A binder at this site on an EAL domain-containing protein has to cover a surface where helices, strands and loops meet, and where nonpolar patches lie among charged and polar side chains. The chemical problem is to bury those patches without leaving their polar neighbours stripped of water and unpaired.

Target: MAIDLFVNGKRDSILILYDILKIASVNPVSITRVTYGANLNHSSARRYLTHLQTRGLIESVDRAEGRYYMITSKGAEAARELERILRNVGTEKAVNPFVVSKR

Starting nanobody (VHH, 114 residues): QVQLQESGGGLVQAGGSLRLSCAASGSVSSKDNMGWYRQAPGKQREFVAISAPVGDFIAGSVKGRFTISRDNAKNTVYLQMNSLEPEDTAVYYCNVKNGFRNYWGQGTQVTVSA

The two are predicted to dock like this:
């Protein structure tokens, strides 16, 4: 299968899922943080979060002020595998955009 | 790498209390998430509590009974478990999250008798 990581200038769904997993790996995050971090509208972020949660890749944790999401061990493993695949297919645009700011 | 050492598990009567401790060593900082999961026989491992830079998170099933705290100078996380119920019986696992890497302790058994 030929993977087109950008369709009409937009990220493919797999890249969006990877971006969300990466955001949720740093800290538990609200849906608002996901919208800003993954450049999504609220309804899209809700759909992706529901999908990831159904697959067991993220889990929800609650505080008084709302629901937060956190990566699971299964999600972290999937993210590492996806990152490895993206590097191996030779598309540098698909590799983690935050590598540039490494300190 | 991260090494985790858990302590504080045991047998307790319903209504009692236990305090679990988990000391982390190695590549751990105050910015890493540290917390607790549990797994009862025949069930999936479930979230209990986590201490993160943005604050603490407690599972709804134990809110008001369990409290998480953290000593960053010692890289140690604590779970204070009060008003224990038989349904709290499980192996409790310490967890440290560092990016996509998860580190798990070997678990400590907590058994709550009726």
């Amino acid at each position: 299968m030929a993977i087109d990581l950008f369709v009409n200038g937009k990220r493919d769904s797999i890249l969006i899922l990877y971006d969300i997993l990466k955001i949720a790996s740093v800290n538990p995050v609200s849906i608002t943080r996901v919208t800003y971090g993954a450049n999504l509208n609220h309804s899209s972020a809700r759909r992706y979060l529901t999908h990831l949660q159904t697959r067991g890749l993220i889990e929800s944790v609650d505080r008084a002020e709302g629901r937060y999401y956190m990566i699971t061990s299964k999600g972290a493993e999937a993210a590492r595998e996806l990152e490895r695949i993206l590097r191996n297919v030779g598309t540098e645009k698909a590799v983690n955009p935050f590598v540039v700011s490494k300190r | 790498q991260v090494q985790l050492q858990e302590s504080g598990g045991g047998l307790v009567q319903a209504g009692g209390s236990l305090r679990l401790s988990c000391a982390a060593s190695g590549s751990v900082s105050s910015k890493d998430n540290m917390g607790w999961y549990r797994q009862a026989p025949g069930k999936q491992r479930e979230f209990v509590a986590i201490s993160a830079p943005v604050g603490d998170f407690i599972a709804g099933s134990v809110k008001g009974r369990f409290t998480i705290s953290r000593d960053n100078a010692k890289n140690t996380v604590y779970l204070q478990m009060n008003s224990l119920e038989p349904e709290d019986t499980a192996v409790y696992y310490c967890n440290v999250k560092n990016g996509f890497r998860n580190y798990w302790g070997q678990g400590t058994q907590v058994t709550v008798s009726a």

All structures and binding outcomes here are computed, not measured. Numbering is sequential along each chain and follows no antibody scheme.

At the start, the binder's CDR2 lies over target Asn27, Pro28 and the neighbouring strands, while CDR3 meets the helices, with further contacts from CDR1 and the framework. Each candidate is built on the best design so far, the baseline, and compared with it.

## Candidate 1: positions 52 and 57

Were the binder to take on p.Ala52Pro and p.Phe57Ile, the predicted result would be a large loss of binding. In CDR2, Ala52 rests against target Pro28, and Phe57 against target Pro28, Val61, Arg63 and Tyr68. The candidate cannot be placed reliably. Proline restricts the backbone and isoleucine lacks the broad aromatic face, so either replacement could be responsible.

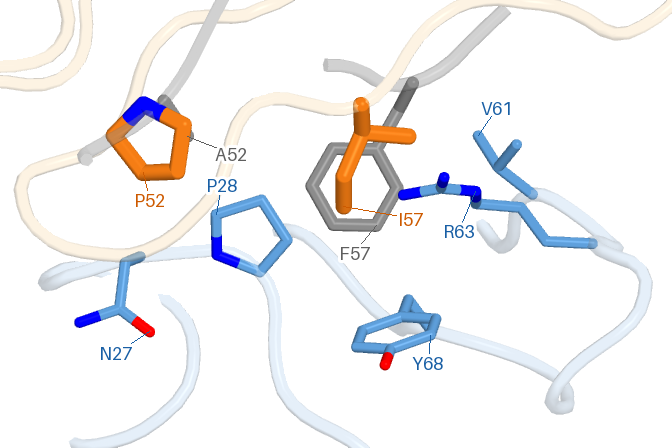
The replacements p.Ala52Pro and p.Phe57Ile, old side chains gray and new ones orange, with target Pro28, Val61, Arg63 and Tyr68 in blue. These views use one predicted model apiece and draw its polar contacts as dashes; the text follows the consensus of the predictions, so the two can differ.

## Candidate 2: positions 58 and 100

The pair p.Ile58Glu and p.Phe100Met is predicted to be detrimental to binding, relative to the baseline. Ile58 in CDR2 only grazes target Asp62, whereas Phe100 in CDR3 nestles among target Tyr18, Lys22, Ser25, Ile71, Ala79 and Arg80. No dependable complex emerges. Losing that ring seems the likelier cause, although a new acid near Asp62 could contribute.

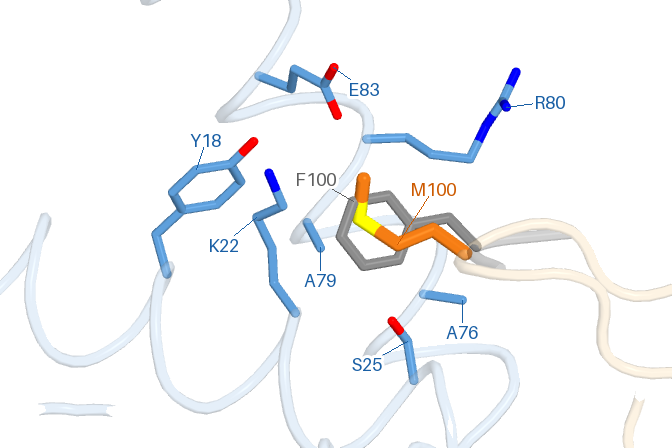
A close-up of p.Phe100Met with target Tyr18, Lys22, Ser25 and Arg80.

## Candidate 3: position 56

Computed for p.Asp56Leu: essentially unaltered binding. Asp56 in CDR2 hydrogen-bonds through its backbone to target Arg63, which leucine merely brushes. Apparently neither that bond nor the negative charge matters much, and the baseline stays.

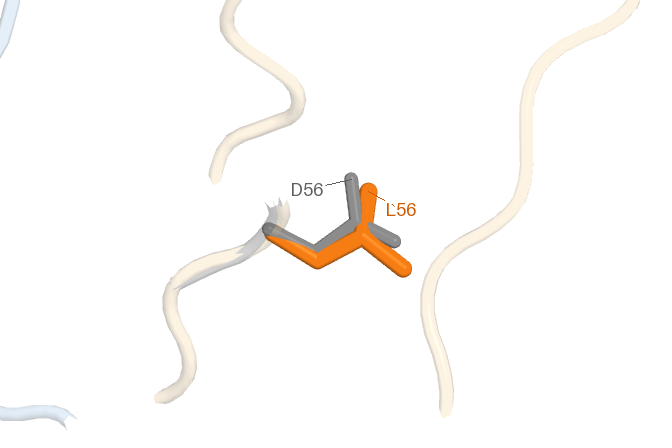
A close-up of p.Asp56Leu, with no target residue near enough to draw.

## Candidate 4: positions 33 and 55

Think of p.Asn33Gln with p.Gly55Thr as a predicted downgrade to binding. Asn33 in CDR1 hydrogen-bonds to the backbone of target Val26, and Gly55 in CDR2 lightly touches target Arg63. The new arrangement is uncertain. A longer amide might overshoot its partner, or threonine might resist a turn that glycine allows; the pair cannot tell us which.

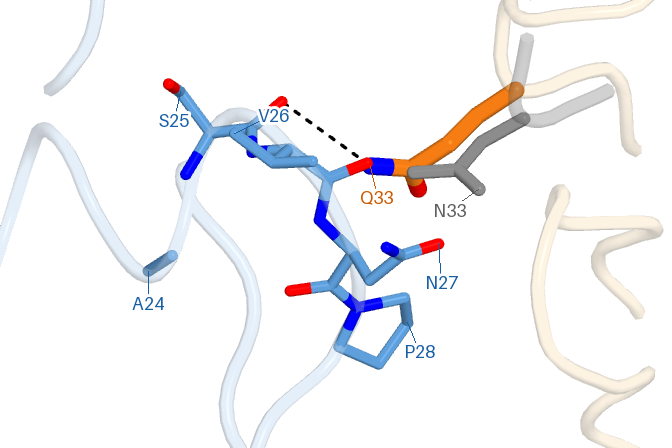
The replacement p.Asn33Gln beside target residues Ala24 to Pro28.

## Candidate 5: positions 53 and 58

After p.Pro53Ser and p.Ile58Tyr, the predicted affinity is higher. In CDR2, Pro53 scarcely reaches target Asn27, but Ser53 hydrogen-bonds to it through both backbone and side chain. Serine brings a hydroxyl and a backbone NH, both absent from proline, which plausibly suit the target's amide. Position 58 only trades a glancing contact with target Asp62 for one with Val61. Both replacements enter the baseline.

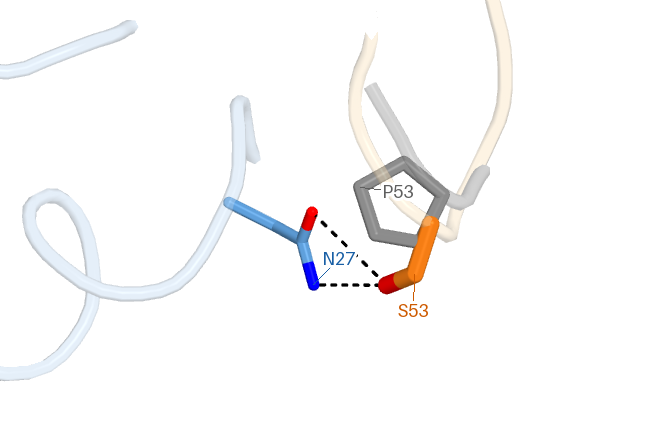
The replacement p.Pro53Ser beside target Asn27.

## Candidate 6: positions 100 and 102

For the binder carrying p.Phe100Tyr and p.Asn102Ser, modelled association is disfavored relative to the baseline. Tyr100 keeps the backbone hydrogen bond to target Arg80 and part of the packing, but loses the contacts Phe100 now makes with target Tyr18, Leu21, Ile71, Ala76 and Glu83. Nearby in CDR3, Ser102 hydrogen-bonds to target Ser73, which Asn102 only skims. The tyrosine hydroxyl may fit the pocket poorly, though its effect is not isolated.

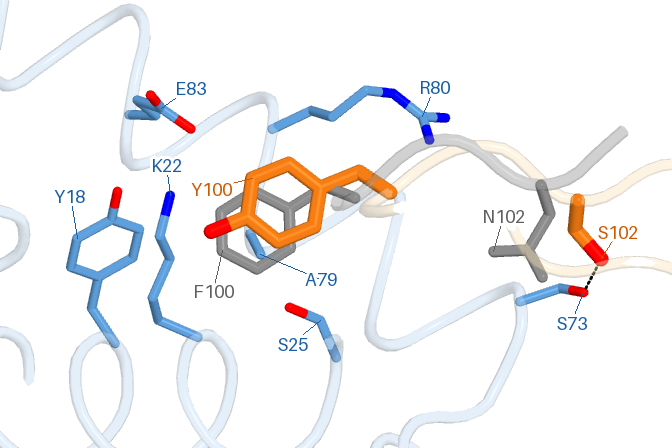
The replacements p.Phe100Tyr and p.Asn102Ser with target Tyr18, Lys22, Ser73 and Arg80.

## Candidate 7: position 100

Were the binder to take on p.Phe100Glu, we would expect a severe loss of binding. Phe100 is enclosed by the target's helices, while the glutamate variant finds no convincing placement. Although target Lys22 and Arg80 line this pocket, they probably offer the ring their hydrocarbon stems, and a carboxylate would be costly to bury there, near target Glu83.

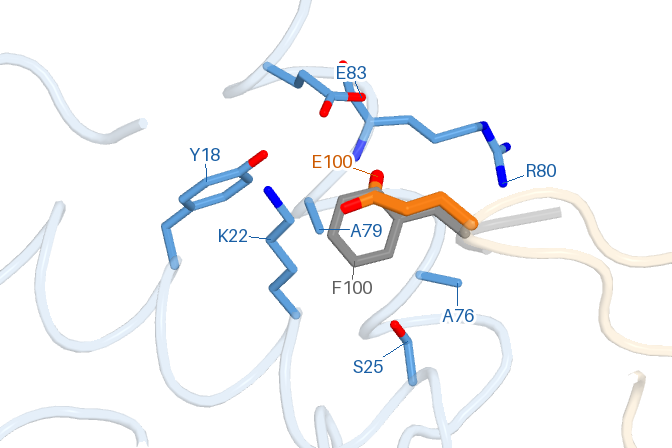
The p.Phe100Glu variant laid onto the baseline pose, with target Tyr18, Lys22, Arg80 and Glu83.

## Candidate 8: position 52

Relative to the baseline, p.Ala52Lys is predicted to be highly detrimental to binding. Alanine's methyl group sits against target Pro28, and with lysine there is no trustworthy complex to inspect. A long, charged side chain probably has too little room against this target loop.

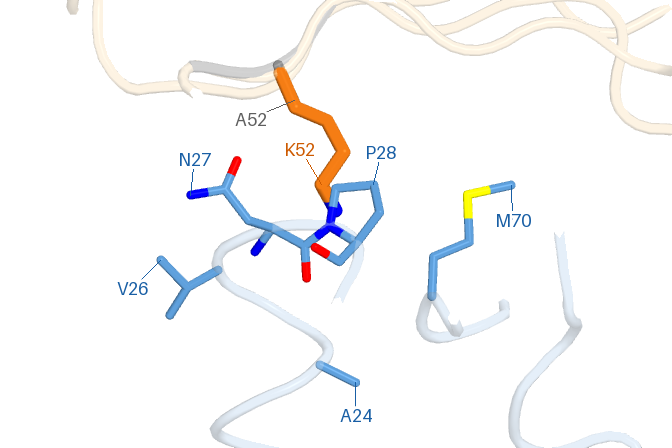
The p.Ala52Lys variant laid onto the baseline pose, with target Val26, Asn27, Pro28 and Met70.

## Candidate 9: positions 52 and 53

Computed for p.Ala52Ile with p.Ser53Asp: much weaker binding. The baseline residues engage target Pro28 and Asn27 respectively, and the new contacts cannot be assigned. Crowding at position 52 would agree with the proline and lysine results, but aspartate may also spoil serine's hydrogen bonding.

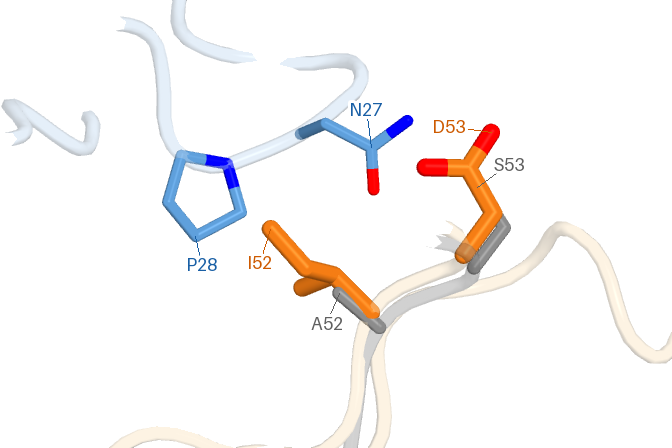
The variant with p.Ala52Ile and p.Ser53Asp laid onto the baseline pose, beside target Asn27 and Pro28.

## Candidate 10: position 58

Think of p.Tyr58Ile as neutral for predicted binding. A marginal contact shifts from target Val61 back to Asp62, and binder Arg101 no longer holds its charge close to target Arg80. This reversion leaves Ser53 as the only change from the start, so the earlier gain can be credited to serine. The baseline keeps Tyr58.

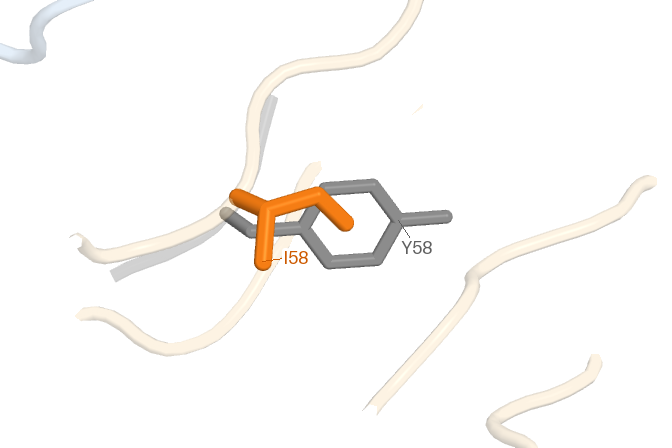
A close-up of p.Tyr58Ile, with no target residue in drawing range.

## Candidate 11: position 101

After p.Arg101Pro, the computed affinity is far lower. Arg101 in CDR3 lies close to the like charge of target Arg80, so removing it looks attractive. Yet proline hardly contacts Arg80, and binder Ser53 loses its backbone hydrogen bond to target Asn27. Proline may distort the loop beside Phe100 and shift the whole binder, outweighing any relief from repulsion.

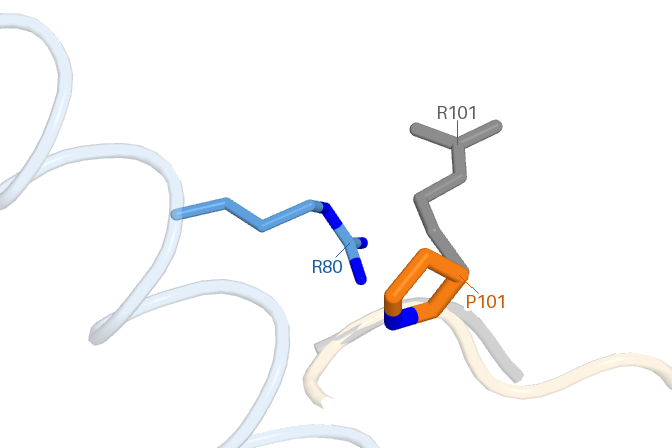
The replacement p.Arg101Pro beside target Arg80.

## Candidate 12: position 97

For the binder carrying p.Lys97Leu, predicted association is favored over the baseline. Lys97 in CDR3 only grazes target Ile71, whereas leucine settles against target Ser25, and binder Val54 gains a backbone hydrogen bond to target Asn27. A nonpolar side chain is probably cheaper to bury here, and may let CDR2 seat better. Leu97 joins the baseline.

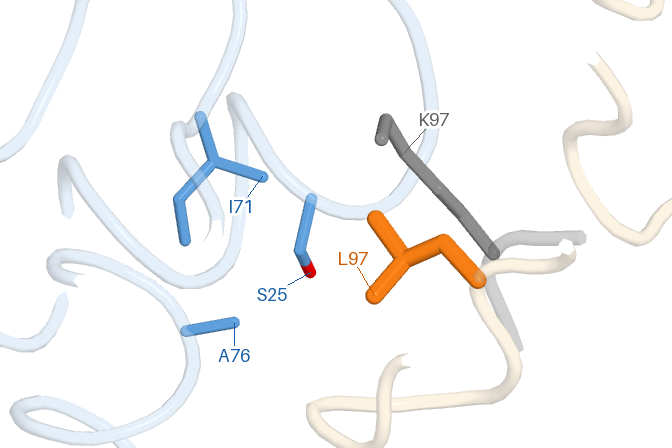
The replacement p.Lys97Leu with target Ser25, Ile71 and Ala76.

## Candidate 13: position 57

Were the binder to take on p.Phe57Met, the modelled result would be a loss of binding. Methionine meets the same target residues, Pro28, Val61, Arg63 and Tyr68, while binder Ile50 and Val54 gain packing against target Met70 and Pro28 respectively. The contacts alone do not explain the loss; perhaps a rigid, flat ring fills this patch better than a flexible chain.

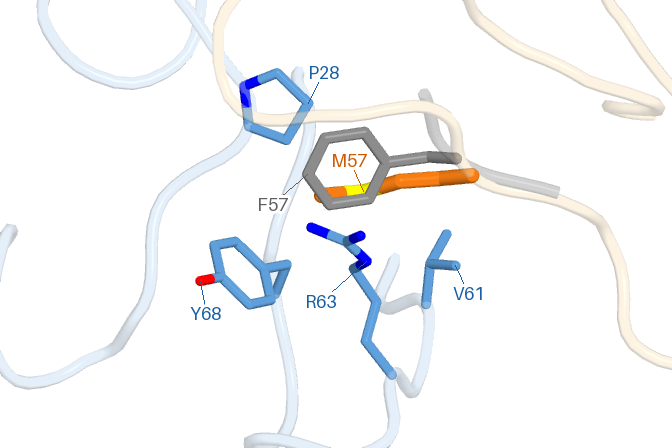
The replacement p.Phe57Met among target Pro28, Val61, Arg63 and Tyr68.

## Candidate 14: positions 29 and 32

Together, p.Ser29Thr and p.Asp32Ser are expected to be neutral for binding. Neither CDR1 position makes a persistent contact with the target before or after, which presumably explains the tolerance. Neither replacement is kept.

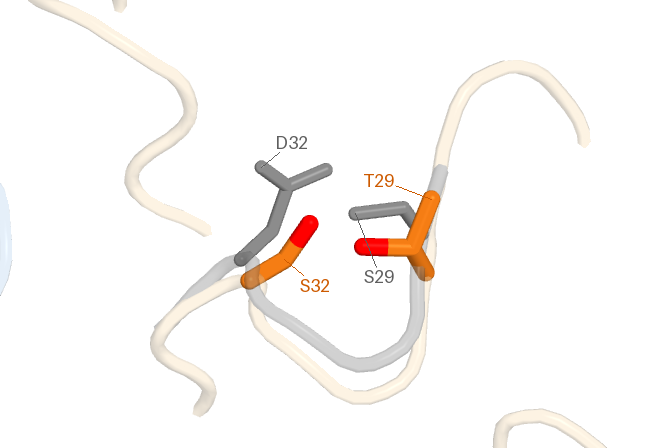
A close-up of p.Ser29Thr and p.Asp32Ser, with no target residue near enough to show.

## Candidate 15: positions 57 and 97

Computed for p.Phe57Ile with p.Leu97Asn: weaker binding. The binder docks differently. Ile57 leaves the patch around target Pro28 for target Leu5, Ile14 and Ile85, and position 97 exchanges packing against target Ser25 for a faint contact with Arg84. Altering both nonpolar side chains may undermine the original arrangement, but their effects cannot be separated.

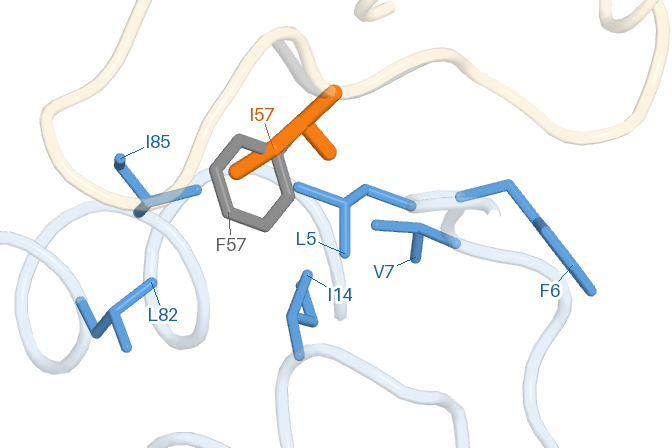
A close-up of p.Phe57Ile, the old binder laid onto the new pose, with target Leu5, Ile14 and Ile85.

## Candidate 16: positions 29 and 56

Think of p.Ser29Thr with p.Asp56Ser as a neutral change in modelled binding. Position 29 still has no lasting target contact, and both aspartate and serine at 56 just skim target Arg63. Both positions look peripheral, and the baseline stands.

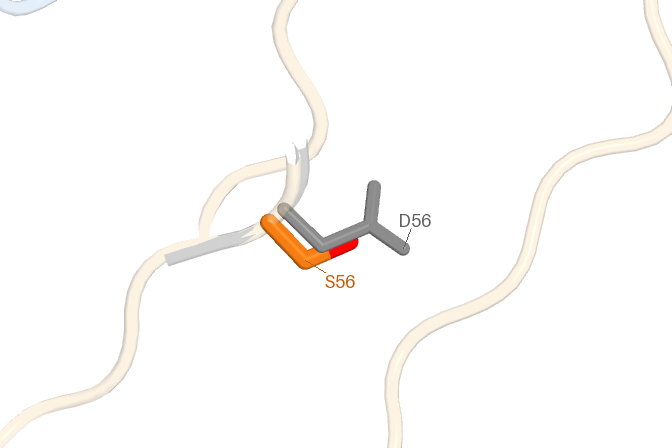
A close-up of p.Asp56Ser, with no target residue close enough to appear.

## Candidate 17: position 102

After p.Asn102His, the predicted affinity is lower. Asn102 now rests against target Ser73, and histidine reaches both Ser73 and Thr72. The wider contact gives no obvious reason for the decline, though a bulkier ring may suit this polar spot less well than an amide.

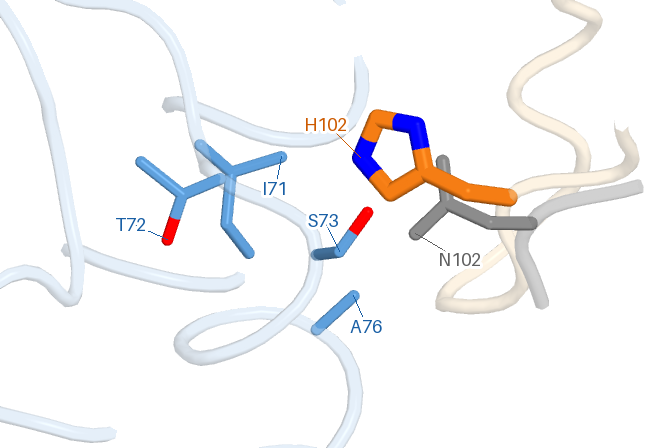
The replacement p.Asn102His with target Ile71, Thr72, Ser73 and Ala76.

## Candidate 18: positions 53 and 57

With p.Ser53Gln and p.Phe57Met, computed association is disfavored relative to the baseline. Gln53 keeps the backbone hydrogen bond to target Asn27 but lacks the side-chain one, while Met57 retains phenylalanine's partners. Since methionine alone already fares worse, any cost of glutamine remains unknown.

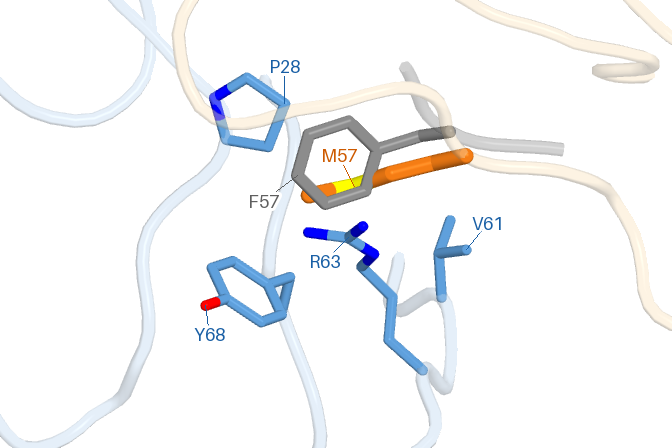
A close-up of p.Phe57Met with target Pro28, Val61, Arg63 and Tyr68.

## Candidate 19: position 56

Were the binder to take on p.Asp56Glu, we would expect little change in binding. Both acids make only slight contact with target Arg63, so the extra reach yields no salt bridge. Asp56 stays.

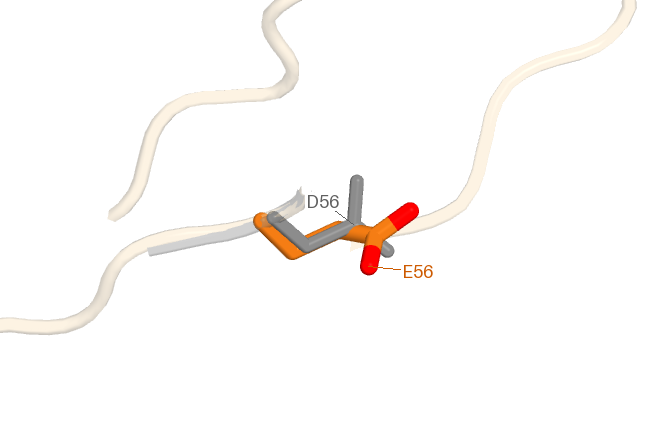
A close-up of p.Asp56Glu, with no target residue near enough to draw.

## The resulting design

The best design is candidate 12, carrying p.Pro53Ser, p.Ile58Tyr and p.Lys97Leu. It is predicted to bind far better than the start, with moderate confidence in the modelled interface.

Final sequence: QVQLQESGGGLVQAGGSLRLSCAASGSVSSKDNMGWYRQAPGKQREFVAISASVGDFYAGSVKGRFTISRDNAKNTVYLQMNSLEPEDTAVYYCNVLNGFRNYWGQGTQVTVSA

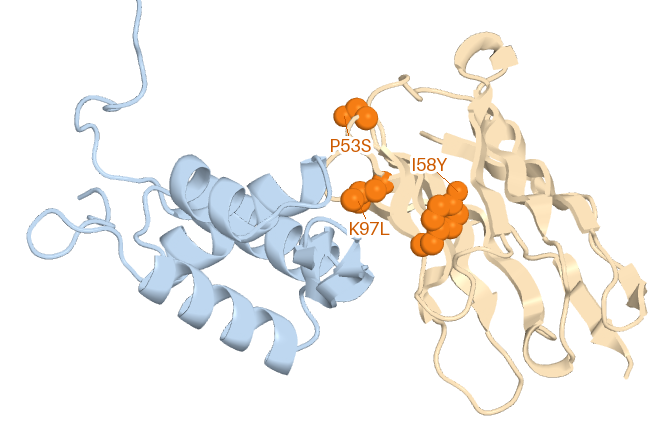
The whole final complex, target pale blue and binder pale orange, with side chains that differ from the start as orange spheres.

## What this target wants

The predictions favor phenylalanine at two binder positions: 100, among the target's helices, and 57, against target Pro28, Val61, Arg63 and Tyr68. Between them, the target stretch from Ser25 to Pro28 is best met by a small Ala52, a hydrogen-bonding Ser53 and a nonpolar Leu97, the last two supplying the predicted gains. Binder Asn33 and the backbone of Val54 add hydrogen bonds to that stretch, while framework Phe47 covers target Val61 and Met70. Binder positions 29, 32 and 56 tolerate the replacements tried, and 58 accepts isoleucine or tyrosine.

The predictions argue most strongly against lysine at binder position 52, and probably bulk there generally, against an acid at 100, and against proline at 101, even though it removes a like-charge pairing. They also favor keeping both aromatic rings and the compact amide of Asn102, since a replacement can touch as much of this target, or more, and still be predicted to bind less well.